Q: The target is thioredoxin from Schistosoma japonicum, with the sequence MNNLYYLRSNDELKALIKDETTLIIVDFFAMWCSPCRMIAPKFEELSKKYPAIFVKIDVDEFKVNKSETIETALQYDIEAVPTYVAIKGGQIVDVIVGASIENVEDMIKRWI

The starting minibinder is RPRPTPEEAIERARRSILEPEGPQDTIEGEEHAIAFTERNLGRAIAELIENARSGYDPEEARRLIERIRRLEARLVVLRRQLAEMQ

Computed backbone of the complex, before any changes:
């Protein structure tokens, strides 16, 4: 599983965001979220299908300093789970809210 | 396949947040969803207060007020769902 990462810190996310040539897909999830659990295997299958960086972030375990930049505030701006954020060129380019693997795959195809 | 602008993508995401969704599979899960939403609401209120005290930015204030209203609407739905599960 070479392209799927679990991140626990802002520093790890900031390092990935600096990759301006590779699409990054961030899956914001929670362990208590039943739609998140149901879609998780499908998200993993997408990580094997597309040459993008796939990232999973647990909204209850990901710790950020409140004085951090807008990029590190992604978790604080997430209003529902699951939420999928596409990052390319160091910027958020697309967002899908909800457990629709079709919408997530469509987003990947748009930006890959 | 047309690419949205970032503004279009965010607006679509915001509309999706306001659509009804089913409850979590357990009472504990629904309680966690409420707690998550309450934490985000509290953070947004604190940011709005800080914006008013430290060099007021009206665009940031509008963003935070809209976020607060979305989170409040979400809590109404989640709390109703929890009551129905009990």
């Amino acid at each position: 599983m070479n392209n799927l990462y679990y991140l626990r810190s802002n520093d790890e996310l900031k390092a990935l965001i600096k990759d301006e040539t590779t699409l990054i897909i961030v899956d914001f999830f929670a362990m208590w979220c039943s739609p998140c659990r149901m879609i998780a295997p499908k998200f993993e299958e997408l990580s094997k299908k597309y040459p993008a960086i796939f990232v999973k972030i647990d909204v209850d375990e990901f710790k950020v300093n409140k004085s951090e930049t807008i990029e590190t505030a992604l978790q604080y701006d997430i209003e529902a789970v699951p939420t999928y954020v596409a990052i390319k060129g160091g910027q958020i380019v697309d967002v899908i809210v909800g457990a629709s693997i079709e919408n997530v795959e469509d987003m990947i195809k748009r930006w890959i | 396949r047309p690419r949205p602008t970032p503004e279009e993508a965010i607006e679509r995401a915001r509309r999706s947040i306001l659509e009804p969704e089913g409850p979590q599979d357990t009472i504990e899960g629904e309680e966690h969803a409420i707690a998550f939403t309450e934490r985000n609401l509290g953070r947004a209120i604190a940011e709005l207060i800080e914006n008013a005290r430290s060099g007021y930015d009206p665009e940031e204030a509008r963003r935070l007020i809209e976020r607060i209203r979305r989170l409040e609407a979400r809590l109404v739905v989640l709390r109703r769902q929890l009551a129905e599960m009990q």

A: All structures and outcomes here come from a prediction model rather than measurement, and real binding may differ.

Q: The first design changes the binder's P to A at position 23 and R to E at position 74. What happens?

A: The pair is predicted to impair binding severely. In the starting design, loop residue P23 grazes the target's S34, and R74, in helix 3, hydrogen bonds to the backbone of the target's E79. Afterward, the binder cannot be placed reliably. Glutamate may be repelled by E79, and losing proline may loosen the loop, but the effects cannot be separated.

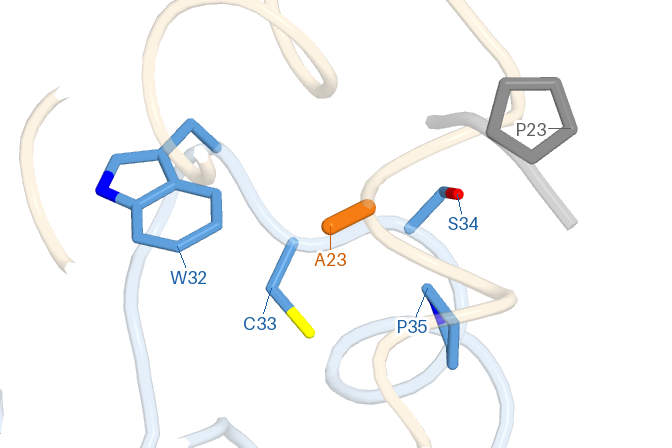
P to A at position 23, overlaid on the earlier pose near target W32, S34 and P35, with the old side chain gray, the new one orange and target residues blue. Here and below, any dashes link polar atoms that lie close in one sampled model; a bond that most other predictions lack is treated as absent in the text.

Q: What about Q to N at position 24?

A: Predicted binding is about the same, so the starting sequence remains the working design. Loop residue Q24 rests against the target's W32 and hydrogen bonds to both the side chain and backbone of S34. The shorter asparagine keeps only the backbone bond, suggesting that the other contacts are dispensable.

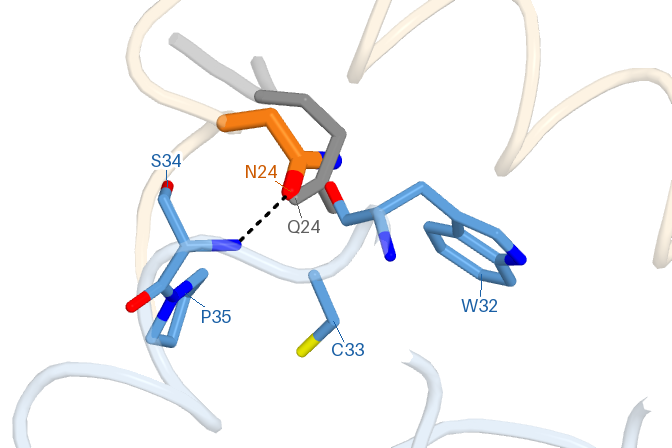
Q to N at position 24, with target W32, C33, S34 and P35.

Q: And L to M at position 71?

A: This design is expected to be a much weaker binder. L71, in helix 3, lies against the target's E79, and with methionine no dependable binding arrangement emerges. Leucine's branched shape may fit better than a long, flexible chain, though that contact hardly explains so large a loss.

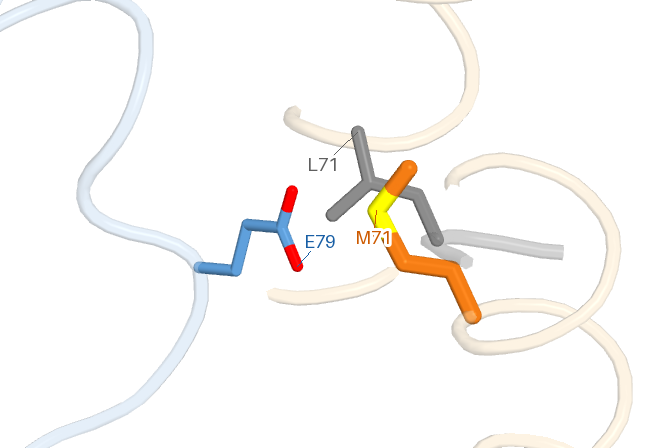
L to M at position 71, with target E79.

Q: How does F to L at position 36 fare together with R to L at position 67?

A: It is predicted to bind far worse. F36, in helix 2, nestles against the target's W32, V59 and A80. R67, in helix 3, touches the target's D77 and E79 and forms a salt bridge with E79. With both replaced, the binder's position becomes uncertain. Losing the ring, the charge or both could be responsible.

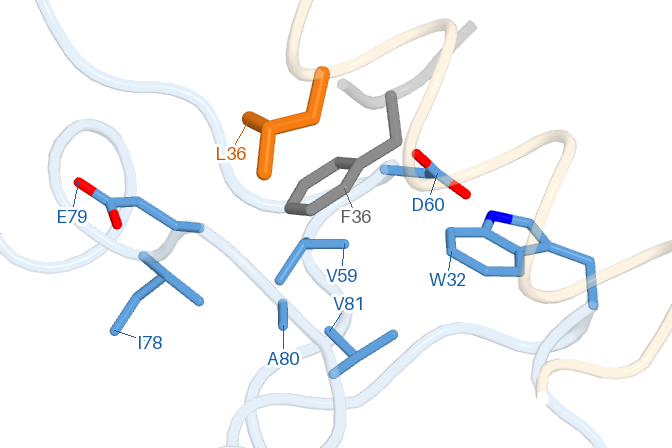
F to L at position 36, overlaid on the earlier pose among target W32, V59, I78 and A80.

Q: Suppose we change R to E at position 3 and H to G at position 32.

A: That is expected to hurt greatly. R3, in the binder's opening loop, leans on the target's W111 and hydrogen bonds to the backbone of R110, despite the like charge of K88 nearby. H32, in helix 2, touches the target's W32. The variant has no trustworthy placement. Glutamate cannot donate arginine's hydrogen bond, while glycine removes a side chain and tends to destabilize helices, so either could contribute.

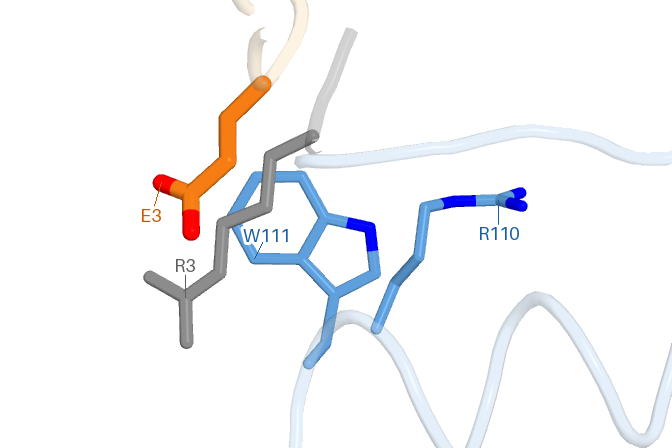
R to E at position 3, with target R110 and W111.

Q: What does R to I at position 67 do?

A: It is predicted to impair binding sharply, leaving no well-defined complex. Isoleucine cannot reproduce arginine's salt bridge with the target's E79, and it puts a hydrophobic group beside both D77 and E79. This acidic patch appears to need a positive partner.

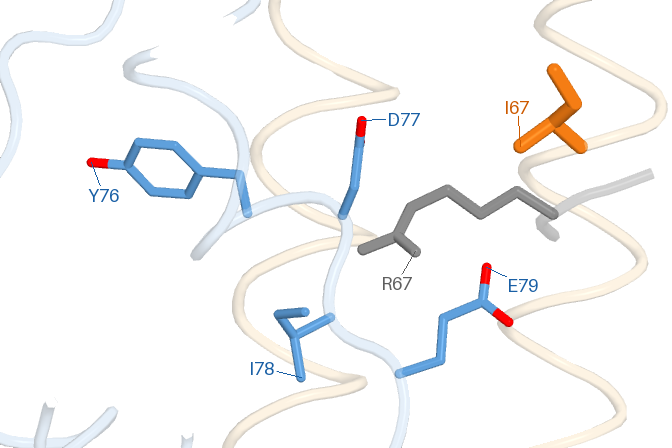
R to I at position 67, overlaid on the earlier pose near target D77, I78 and E79.

Q: What comes of R to L at position 12 with R to N at position 74?

A: A much weaker binder is expected. R12, in helix 1, forms a salt bridge with the target's D94 and hydrogen bonds to the backbone of V95, though it sits near the target's positive R110. Leucine's side chain can make neither bond, and asparagine at 74 may be too short to reach the target's E79 backbone. The model cannot settle on a placement, and neither substitution can be singled out.

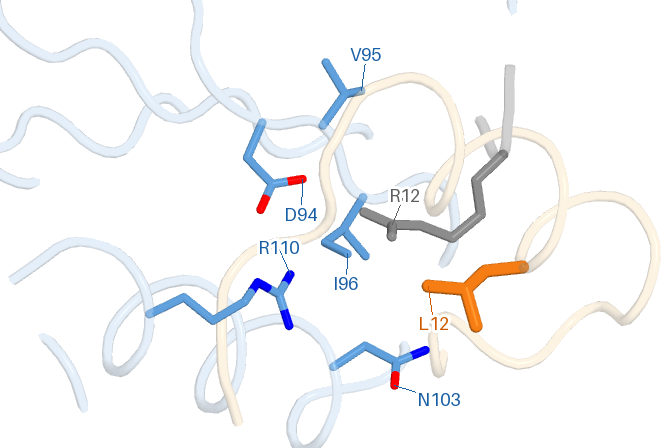
R to L at position 12, overlaid on the earlier pose near target D94, V95 and R110.

Q: How about G to A at position 29 with F to R at position 36?

A: The design is predicted to bind much worse. G29, in helix 2, just brushes the target's W32, and F36 covers the hydrophobic patch beside it. Once they change, the docking is unreliable. Arginine would bring a charge onto that patch, and alanine might crowd W32, but neither is tested alone.

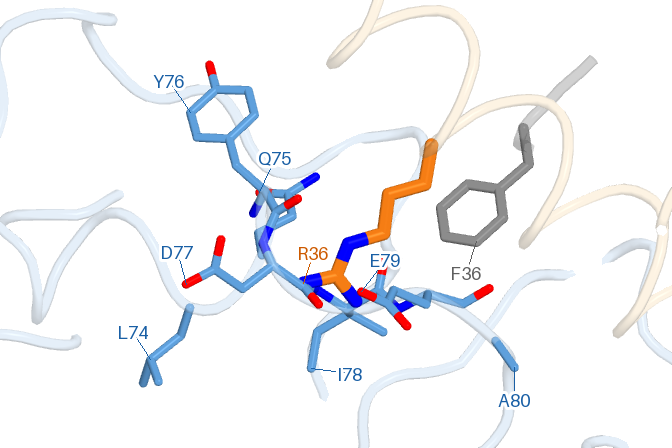
F to R at position 36, overlaid on the earlier pose near target Y76, I78, E79 and A80.

Q: What follows from A to L at position 9?

A: This substitution is expected to hurt. A9, in helix 1, sits against the target's D94. Leucine touches I92 and V93 as well, but the binder's R3 loses its contacts with the target's R110 and W111 and leaves the vicinity of K88. The extra bulk seems to displace the opening loop, costing more than it gains.

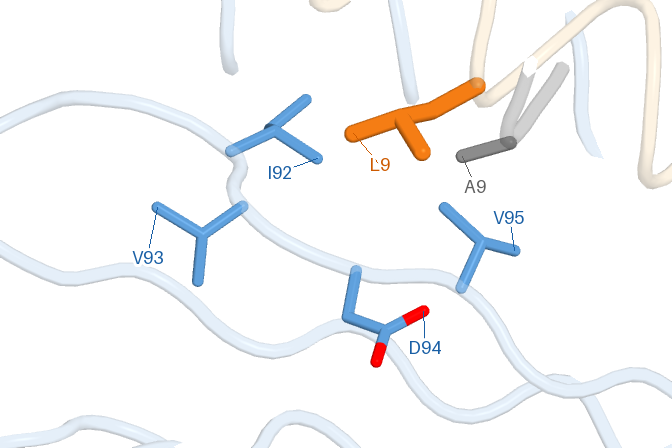
A to L at position 9, with the old binder overlaid on the new pose near target I92, V93 and D94.

Q: And F to L at position 36 on its own?

A: Predicted binding is far worse, with no credible placement on the target. The substitution is therefore damaging even with the binder's R67 intact. Leucine is hydrophobic too, so phenylalanine's broad, flat ring probably matters for spanning the target's W32, V59 and A80.

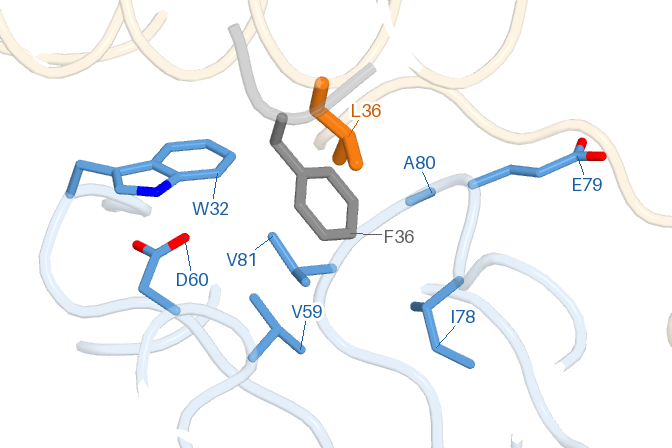
F to L at position 36, with target W32, V59, I78 and A80.

Q: What does R to Y at position 3 give?

A: It is expected to give a weaker binder. Tyrosine lies against the target's K88, V93 and W111, removing the close approach of like charges but losing the hydrogen bond to R110's backbone. The binder's P4 shifts from the target's D94 to V93, and A9 also loses D94. The new packing apparently does not compensate.

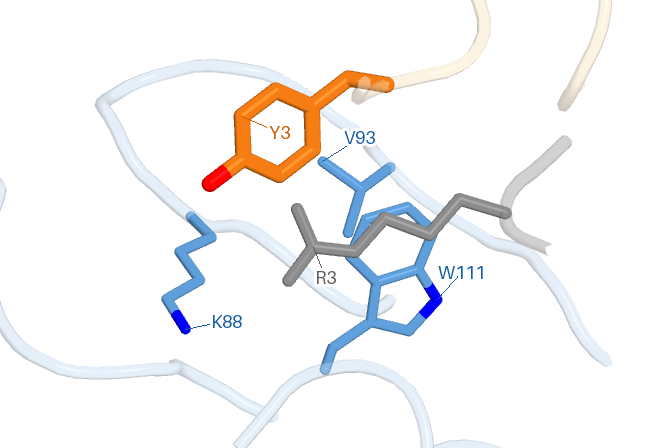
R to Y at position 3, with the old binder overlaid on the new pose near target K88, V93 and W111.

Q: And R to M at position 3?

A: This is also predicted to impair binding. Methionine makes no lasting contact with the target, and the binder's P4 again loses the target's D94. Taken with tyrosine, this suggests that arginine's backbone hydrogen bond helps hold the opening loop in place.

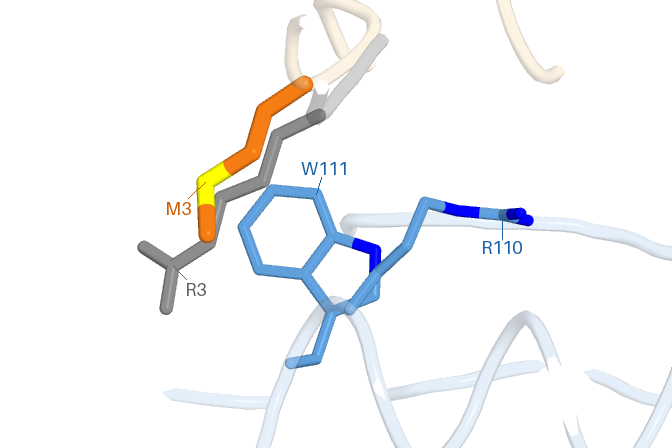
R to M at position 3, with target R110 and W111.

Q: What happens with G to N at position 22 and R to K at position 67?

A: The pair is predicted to improve binding, and this becomes the working design. Loop residue G22 has no consistent target contact, whereas asparagine lightly touches the target's P35. At 67, the salt bridge moves from the target's E79 to D77. Unlike isoleucine, lysine keeps the positive charge, and it may complement the binder's R70, which already pairs with E79. The gain cannot be assigned to either substitution alone.

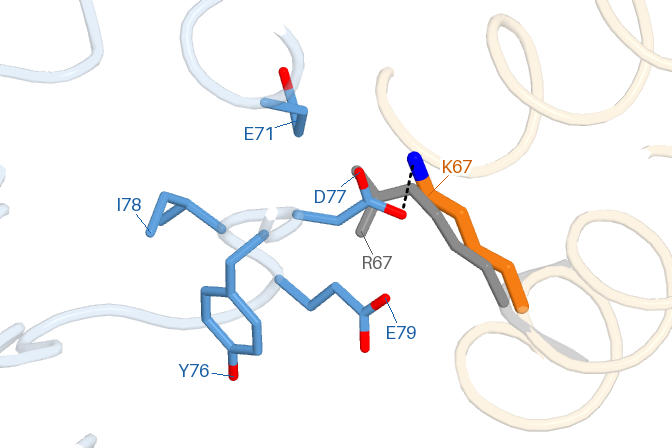
R to K at position 67, with target Y76, D77 and E79.

Q: From there, what about R to H at position 14?

A: It is expected to help, and H14 joins N22 and K67 in the working design. R14, in helix 1, has no stable contact with the target, while histidine grazes the target's E79. The binder's R1 also comes near the target's R110, a like charge. These contacts do not readily explain the improvement.

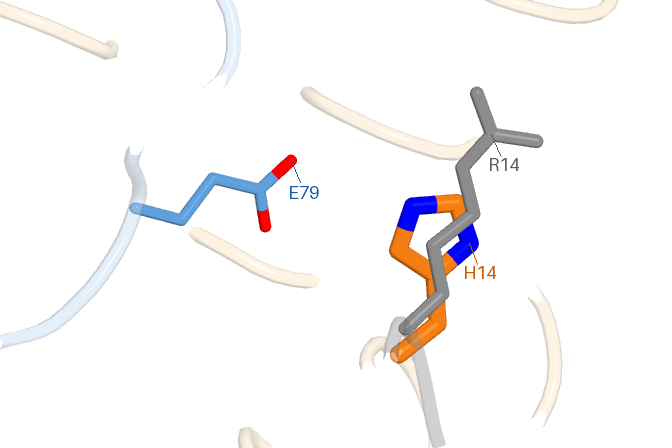
R to H at position 14, with target E79.

Q: How does S to A at position 16 do with Q to N at position 24?

A: Predicted binding is essentially unchanged, and neither is kept. In helix 1, serine and alanine both rest against the target's V97, so the hydroxyl seems unnecessary. Asparagine at 24 again retains only the hydrogen bond to the target's S34 backbone.

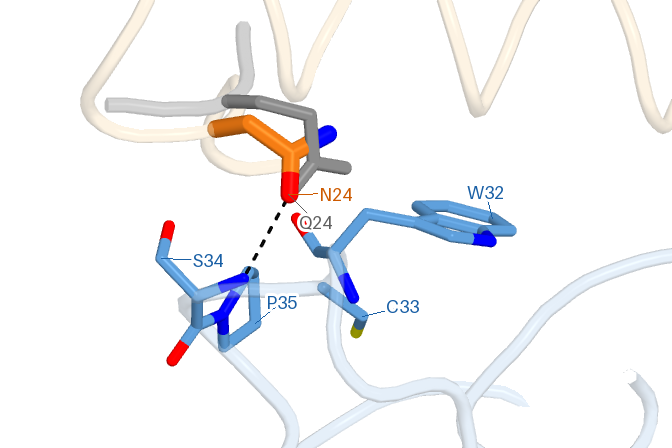
Q to N at position 24, with target W32, C33, S34 and P35.

Q: And H to E at position 32?

A: It is expected to make little difference, so the working design keeps histidine. Glutamate lies against the target's W32 just as histidine does, suggesting that this contact does not require a ring.

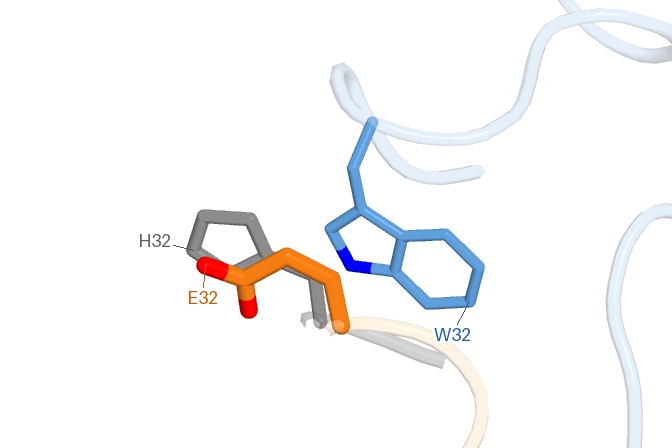
H to E at position 32, with target W32.

Q: What about H to R at position 32 with F to I at position 36?

A: This design is predicted to bind far worse and is not kept. In the working design, H32 touches the target's W32, and F36 meets W32, V59, I78 and A80. The variant cannot be positioned with any certainty. Given the leucine result, losing the phenylalanine ring is a plausible cause, though arginine at 32 may contribute.

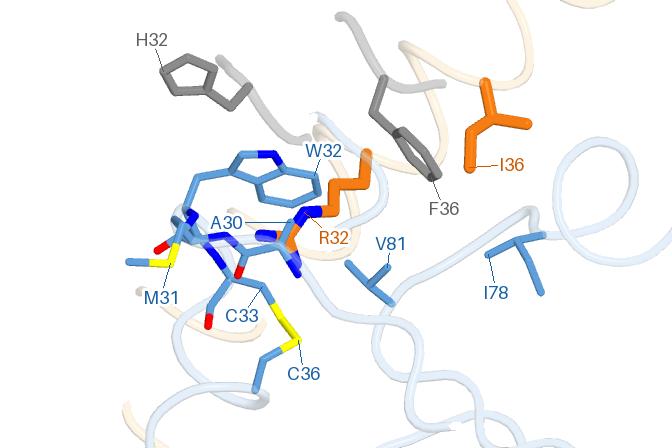
F to I at position 36 and H to R at position 32, overlaid on the earlier pose near target M31, W32 and I78.

Q: Which design is best overall?

A: The one combining R to H at position 14, G to N at position 22 and R to K at position 67. It is predicted to bind far better than the start, with a confidently modelled interface. Its sequence is RPRPTPEEAIERAHRSILEPENPQDTIEGEEHAIAFTERNLGRAIAELIENARSGYDPEEARRLIEKIRRLEARLVVLRRQLAEMQ

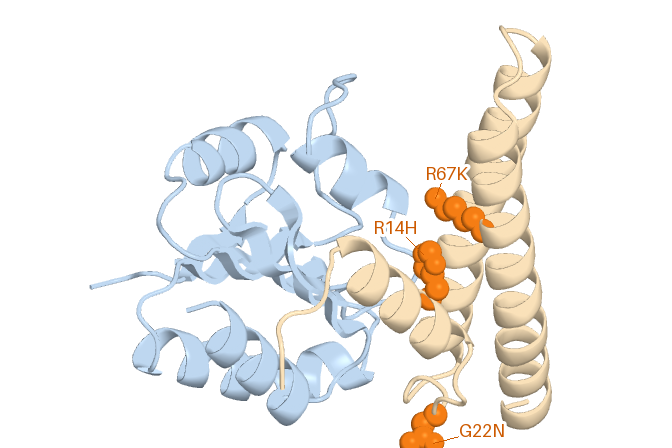
The final complex, with the target pale blue, the binder pale orange and side chains that differ from the start as orange spheres.

Q: What does this target want from a binder?

A: The predictions favor phenylalanine at binder position 36, over the target's W32, V59, I78 and A80. They favor positive side chains facing the target's acidic residues: K67 and R63 toward D77, R70 toward E79, R39 toward D60 and R12 toward D94. Of these, only position 67 is tested alone. Leucine suits binder position 71, beside the target's E79.

Along the target strand from D94 to V97, the predictions favor a small residue at binder position 9 and accept serine or alanine at 16. Arginine suits position 3, reaching the target's R110 backbone and W111. Binder position 24 accepts either amide beside the target's S34, and 32 accepts histidine or glutamate against W32. H14 and N22 belong to the best design, although their contacts are light.

The predictions argue against removing the ring at 36 or the charge at 67, methionine at 71, bulk at 9, and trading arginine at 3 for hydrophobic packing.